Antibody Fv mutants against the HTH-type transcriptional repressor NsrR

The target was NsrR from Eubacteriales: MLITKEADYAIRIMRSLKDKEKHTVKDICQAEEVPESFAYKIIGKLQRAGYIIVERGVAGGCRLAVELKALTLYDVVTAVDEEPMITPCMSQSCSRNTGGDACRVHAELRKVQKVLVDALKSTTLYDLF

Starting Fv, with heavy and light chains each numbered sequentially: VH: QVQLVQSGAEVKKPGASVKVSCKAFGYIELFHPMHWVRQAPGQGLEWVGWIGPKYGNTNYAQKFQGRVTMTRDTSISTAYMELSRLRSDDTAVYYCARNNHDNLHKMIWGQGTMVTVSS VL: DIQMTQSPSSVSASVGDRVTIACRASESISNELNWYQQRPGKAPQLLIYAASNLQSGVPSRFSGSGSGTDFTLTINSLQPEDFATYYCQQDSSYTTTFGGGTKLEIK

Predicted structure:
């Protein structure tokens, strides 16, 4: 859930670039078993985030723009997806009913959300690859 | 293209602290570490450490552990290096440097900040 | 910290000579070693990255080789502008380190 198909592919694409060399999209897709149609979309998102350089044309390809020791799982996930959330977006979740339990539930879920985000931020791509 | 501009020269007495700033101009990415490297007169390059601009995480050379503090203020694209308990052998030019966005292998260097420690 | 031992510390040579500078890491750094040139009063300039790749605009008389712990910079047919100080730098971990430098002087 927190790691969507697109986030998984994004992580794989970043892994294929760990040698800091230029690789064609075709070679990346073959090496990491990523469908080309997904790869172009995801590469565009990674480029917009500033994590890779993309060169067009016959001699084109992708390479890292940022050292992997400076990138986390959180960075890659949020580059291709929205913020990973456990708690649904609720505007009226504070308890005004008799129990007050909705506010306590959201407080506990917010703590769990923080643990999740902190865990994703604690893992660098350098350590992972 | 990114340009790094450092604060001006400092003269300090032994035992004092110095804080050098490094401001980034141009295309600014919050994911490039800022390195600090010093060079004493007539001596080699010595890496001091780096700070990640996005999360403020730091890595220091063992020699400087306990005496150096690196910080940053992302709102003004500025990194800082503070060195405490200065002694005469801390006299050096202090450079900030970061990776070039268009060529990860290349570093962009600041102009350097001379710090002189004398009694 | 990974220690980088660079030798020799200085070399006297003439224009046209071939010079070899060695750099050894205290542990394997694969090919993640860079070579820098520094002229007096200037910031260091990248020559070679990833052990053997010439940076754009660097003359072909410069070459790098090695992997693991032992690396070499070779300058063929020295030119007057090559008299400078040369540094190796490891970039394979959360920390980085420079070698002690090799000052190349005109004989």
């Amino acid at each position: 859930m927190l790691i969507t198909k697109e986030a998984d592919y994004a992580i794989r694409i970043m892994r294929s670039l760990k040698d800091k060399e230029k690789h064609t999209v075709k070679d990346i897709c073959q090496a990491e078993e990523v469908p080309e149609s997904f790869a172009y979309k995801i590469i565009g998102k990674l480029q917009r985030a500033g994590y890779i350089i993309v060169e067009r044309g016959v001699a084109g390809g992708c390479r890292l723009a940022v050292e992997l020791k400076a990138l986390t799982l959180y960075d890659v996930v949020t580059a291709v997806d929205e913020e990973p959330m456990i708690t649904p977006c609720m505007s009226q979740s504070c308890s005004r009913n008799t129990g007050g339990d909705a506010c306590r539930v959201h407080a506990e879920l917010r703590k769990v959300q923080k643990v999740l985000v902190d865990a994703l931020k604690s893992t660098t791509l350098y350590d992972l690859f | 293209q990114v340009q790094l501009v450092q604060s001006g020269a400092e003269v300090k007495k032994p035992g004092a602290s110095v804080k050098v700033s490094c401001k980034a101009f141009g295309y600014i990415e919050l994911f490039h570490p800022m390195h600090w490297v010093r060079q004493a007169p007539g001596q080699g390059l010595e890496w001091v450490g780096w700070i990640g601009p996005k999360y403020g995480n730091t890595n220091y050379a063992q020699k400087f552990q306990g005496r150096v503090t690196m910080t940053r203020d992302t709102s003004i694209s500025t990194a800082y290096m503070e060195l405490s308990r200065l002694r005469s052998d801390d006299t050096a030019v202090y450079y900030c440097a970061r990776n070039n966005h268009d060529n990860l292998h290349k570093m962009i260097w600041g102009q350097g900040t001379m710090v002189t420690v004398s009694s | 910290d990974i220690q980088m031992t660079q030798s020799p510390s200085s070399v006297s040579a003439s224009v046209g000579d071939r010079v070899t500078i060695a750099c050894r890491a205290s542990e394997s750094i694969s090919n993640e070693l860079n070579w820098y040139q520094q002229r007096p009063g200037k910031a260091p300039q990248l020559l070679i990255y990833a052990a053997s790749n010439l940076q754009s605009g660097v003359p072909s008389r410069f070459s790098g080789s090695g992997s693991g712990t032992d690396f070499t910079l070779t300058i063929n047919s020295l030119q007057p502008e090559d008299f400078a100080t040369y540094y190796c730098q490891q970039d394979s971990s959360y920390t980085t380190t420079f070698g002690g430098g090799t000052k190349l002087e005109i004989k």

Nothing was measured in the lab, and all structures and outcomes here were computed predictions.

Heavy H101I, in CDR-H3, made the Fv a far poorer predicted binder than the starting design, which served as the first template. Heavy His101 had rested against target Gly50. The mutant could not be placed reliably on the target, so its contacts were unknown, but a branched isoleucine may have fitted the exposed backbone of a glycine less well than a flat ring. The mutation was dropped.

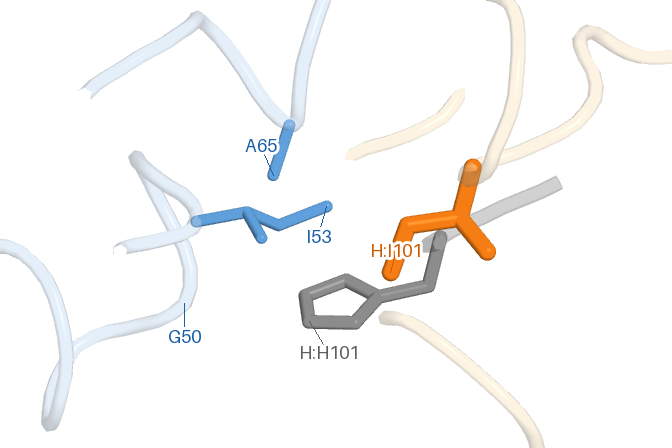
Heavy H101I near target Gly50, Ile53 and Ala65, with the old side chain in gray, the new one in orange and target residues in blue. Throughout, dashed lines are the polar contacts of just the one model drawn; a bond that most other predictions lack is treated as absent in the text.

Applied to the template, heavy Y55K in CDR-H2 was predicted to disfavor binding strongly. Heavy Tyr55 had hydrogen-bonded to target Asp75 and lain against both Asp75 and Lys121, whereas the mutant had no dependable binding mode. Lysine could in principle pair with the aspartate, but losing the ring and bringing a positive charge near target Lys121 probably cost more. Tyrosine was kept.

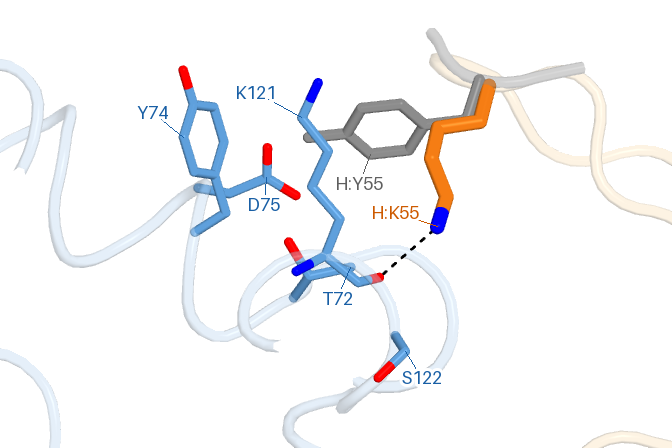
Heavy Y55K with target Thr72, Tyr74, Asp75, Lys121 and Ser122.

The next mutant combined heavy W50Y, Y55I and H101Q, and its modelled grip on the target was greatly loosened. In the template, heavy Trp50 in CDR-H2 only grazed target Lys69, heavy Tyr55 bonded to target Asp75, and heavy His101 met target Gly50. Isoleucine has no hydroxyl to replace that of tyrosine, but with simultaneous changes and no trustworthy complex, the loss could not be assigned to any one of them. None was retained.

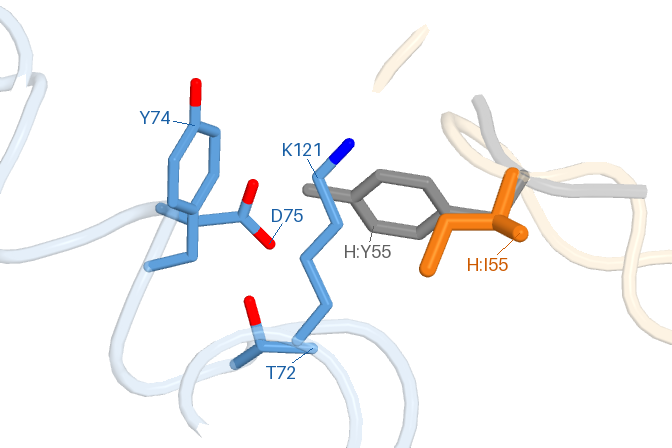
Heavy Y55I, laid onto the template's pose, with target Thr72, Tyr74, Asp75 and Lys121.

Heavy D102N, in CDR-H3, gave a binder expected to be looser than the template. Heavy Asp102 had formed a backbone hydrogen bond with target Arg63, and the mutant's position on the target was uncertain. Asparagine has nearly the same shape and could normally support such a bond, so the contacts did not explain the result. The template was unchanged.

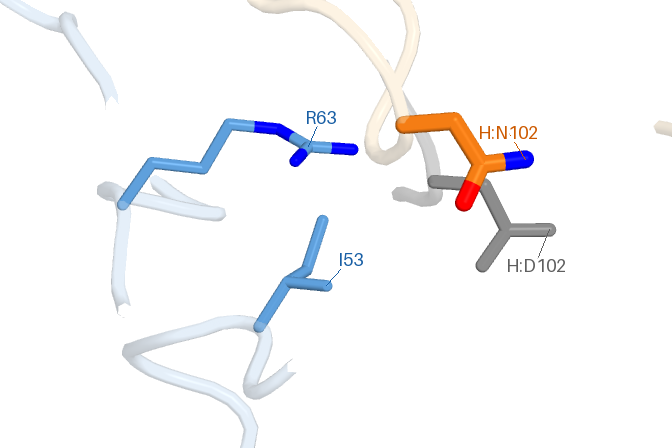
Heavy D102N beside target Ile53 and Arg63.

By the model's reckoning, heavy F31H in CDR-H1 was a weaker binder than the template. Heavy Phe31 had covered target Ala49, Gly50 and Tyr51, and no reliable arrangement emerged with histidine. This largely nonpolar patch probably suited a phenyl ring better than a smaller, more polar imidazole. Phenylalanine stayed.

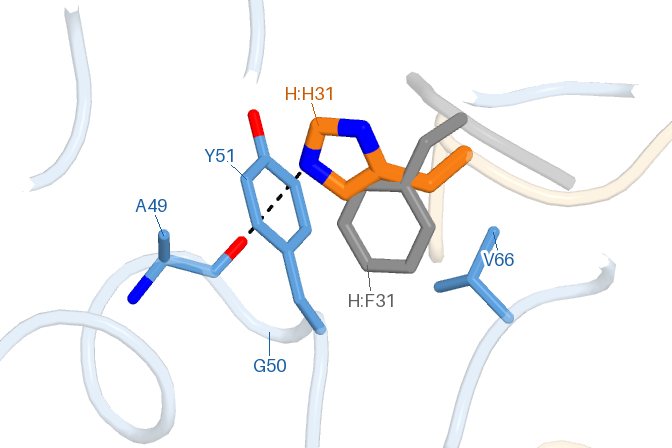
Heavy F31H with target Ala49, Gly50, Tyr51 and Val66.

With heavy Y55A, light S93R and light Y94N together, predicted affinity was far lower than the template's. In CDR-L3, light Ser93 had made a backbone hydrogen bond with target Lys69. Light Tyr94 had lain against target Lys69, Thr124, Tyr126 and Asp127, hydrogen-bonding to the threonine and aspartate. Removing an aromatic side chain from each chain plausibly cost much buried surface, although the arginine may also have contributed. The mutant had no well-defined complex and was set aside.

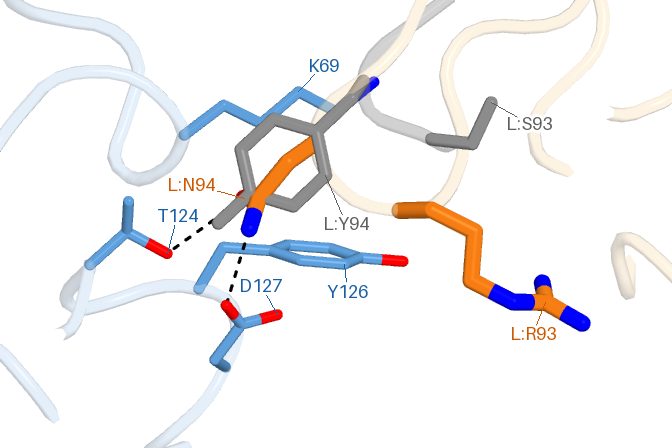
Light Y94N and S93R with target Lys69, Thr124, Tyr126 and Asp127.

Relative to the template, heavy P33L in CDR-H1 made the Fv a far better predicted binder. Proline had touched only target Ala70, while leucine also reached target Glu67 and Lys69. Elsewhere, heavy His101 gained contact with target Ala65 and light Ser93 gained a backbone hydrogen bond with target Tyr126, though light Tyr94 lost its packing against target Thr124. Leucine probably filled the space along the target's loop more fully, and replacing proline also freed the backbone and restored its amide hydrogen. This mutant became the template.

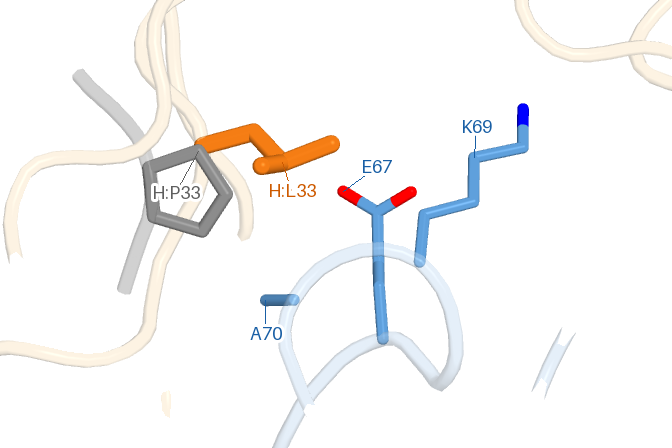
Heavy P33L with target Glu67, Lys69 and Ala70.

Applied to the new template, heavy Y55H, heavy L104N and light Y49N were computed to disfavor binding. Heavy His55 kept the hydrogen bond to target Asp75 and contact with Thr72, but no longer packed against Asp75 or Lys121. In CDR-H3, heavy Leu104 had nestled among target Lys20, Leu64, Val66 and Glu67, whereas asparagine only skimmed that area. The light framework mutation removed a faint contact with target Glu21.

Heavy residues 31 to 33 gained contacts with target Glu67, while heavy Asn99 lost its packing there and heavy His101 left target Ala65. Lost nonpolar packing was a plausible cause, though no mutation was isolated. All three were dropped.

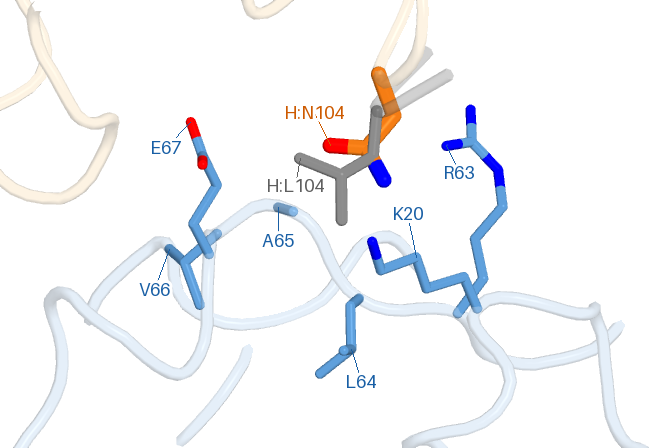
Heavy L104N with target Lys20 and Arg63 through Glu67.

The template was next altered by light S93W, which greatly loosened its predicted hold. Light Ser93 had made backbone hydrogen bonds with target Lys69 and Tyr126, and the mutant could not be positioned with any certainty. A bulky indole may have prevented CDR-L3 from approaching closely enough for those bonds. Serine was kept.

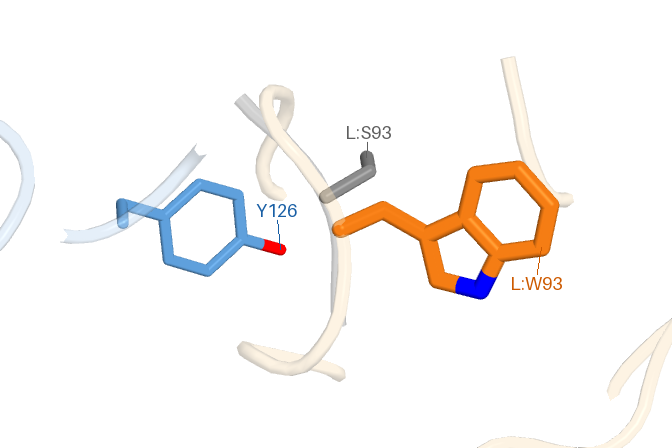
Light S93W beside target Tyr126.

Heavy N99Q, heavy L104I and light S93E together gave a binder expected to be looser than the template. In CDR-H3, heavy Gln99 traded packing against target Glu67 for a hydrogen bond to the backbone of target Ala65. Heavy Ile104 retained target Leu64, Val66 and Glu67 but lost Lys20. Light Glu93 kept the backbone bond with target Lys69 but not the one with Tyr126. Heavy Tyr55 also gained a hydrogen bond to target Thr72, and heavy Leu33 lost contact with target Glu67. The new bonds apparently did not offset these scattered losses, and the template stood.

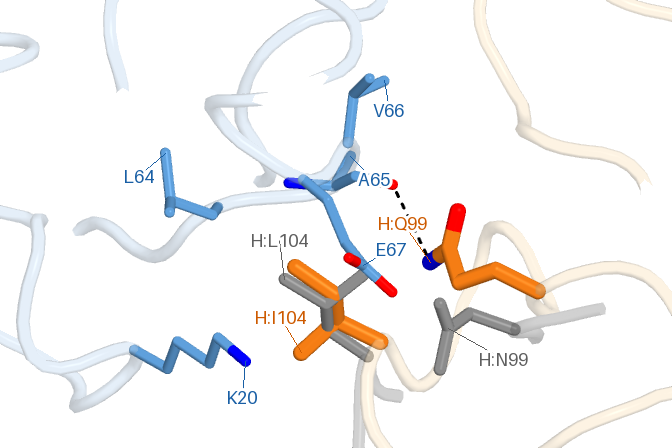
Heavy L104I and N99Q with target Lys20 and Leu64 through Glu67.

As modelled, light D91N in CDR-L3 was a stronger binder than the template. Aspartate had formed salt bridges with target Lys20 and Lys69, while asparagine made a backbone hydrogen bond with Lys69. Light Glu32 took over the salt bridge to target Lys20, and heavy Phe31 and Leu33 gained backbone hydrogen bonds with target Glu67. Heavy His101, Leu104 and His105 lost interactions with target Ala65, Glu67 and Lys20, respectively. Light Asp91 had sat near target Glu67 in the starting design, so removing its charge may have eased repulsion and let that glutamate settle against CDR-H1. The mutation was carried forward.

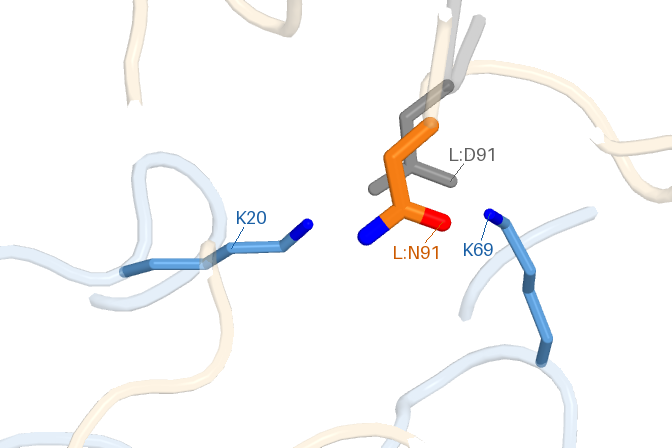
Light D91N with target Lys20 and Lys69.

For heavy L104F with light E32D and S93R, computed affinity was far lower than that of the updated template. Heavy Leu104 had fitted against target Lys20, Leu64, Ala65 and Val66, light Glu32 in CDR-L1 had paired with target Lys20, and light Ser93 had bonded to target Lys69. The mutant gave no reliable complex. Phenylalanine and arginine may have crowded their sites, and the shorter aspartate may have fallen short of the lysine, but these effects could not be separated. None of the mutations was kept.

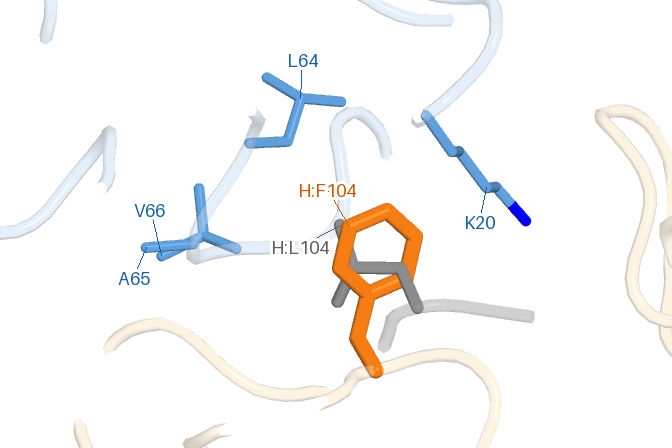
Heavy L104F with target Lys20, Leu64, Ala65 and Val66.

Heavy E29S, H32V and L33V, all in CDR-H1, made the Fv a better predicted binder than the template. Heavy position 29 remained at the fringe, near target Val66. Heavy Val32 pressed against target Glu67, which histidine had only brushed. Heavy Val33 kept the backbone bond with target Glu67 and the packing against Lys69, but gave up packing against Glu67 and Ala70.

Elsewhere, heavy Trp50 closed onto target Lys69 and light Asn31 hydrogen-bonded to target Glu21. Light Asn91 switched its backbone bond from target Lys69 to Lys20, and light Ser92 lost its bonds with target Lys69 and Tyr126. Smaller side chains may have let the Fv reseat itself, though no single mutation could be credited. All three entered the template.

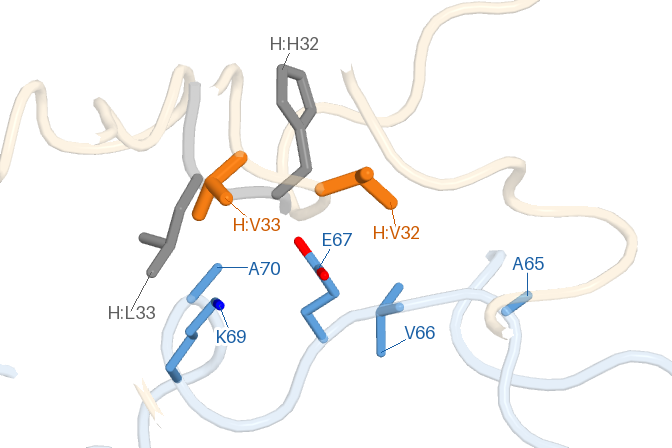
Heavy L33V and H32V with target Ala65, Val66, Glu67, Lys69 and Ala70.

On that template, heavy D102L was predicted to be about neutral for binding. Leucine preserved the backbone hydrogen bond with target Arg63, suggesting that no charge was needed here. This left the earlier asparagine result, obtained on a different template, unexplained. Aspartate was retained.

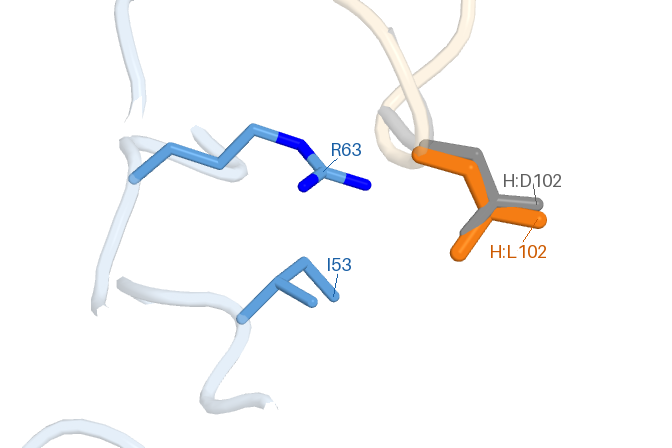
Heavy D102L beside target Ile53 and Arg63.

The best design overall carried heavy E29S, H32V and P33V with light D91N, and was predicted to bind far better than the start, with a confidently modelled interface.

Its sequence was: VH: QVQLVQSGAEVKKPGASVKVSCKAFGYISLFVVMHWVRQAPGQGLEWVGWIGPKYGNTNYAQKFQGRVTMTRDTSISTAYMELSRLRSDDTAVYYCARNNHDNLHKMIWGQGTMVTVSS VL: DIQMTQSPSSVSASVGDRVTIACRASESISNELNWYQQRPGKAPQLLIYAASNLQSGVPSRFSGSGSGTDFTLTINSLQPEDFATYYCQQNSSYTTTFGGGTKLEIK

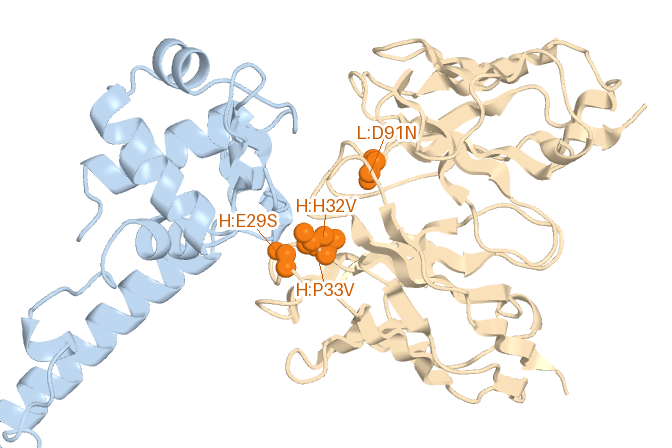
The final complex, with the target in pale blue, the Fv in pale orange and side chains that differ from the start as orange spheres.

Overall, the predictions favored a binder that closely followed the target loop around Glu67 and Lys69. In the heavy chain, that meant phenylalanine at 31 and an aliphatic residue in place of proline at 33, both making backbone bonds with target Glu67, with valine at 32 supported only in combination. Heavy Tyr55 suited target Asp75 and Lys121, and heavy Leu104 appeared to suit the patch from target Leu64 to Val66. In the light chain, the favored design had neutral Asn91, small Ser93, aromatic Tyr94 against target Lys69 and Tyr126, and Glu32 paired with target Lys20. Heavy position 102 tolerated leucine. The single mutations that the predictions argued against were histidine at heavy 31, lysine at heavy 55, isoleucine at heavy 101, asparagine at heavy 102 and tryptophan at light 93.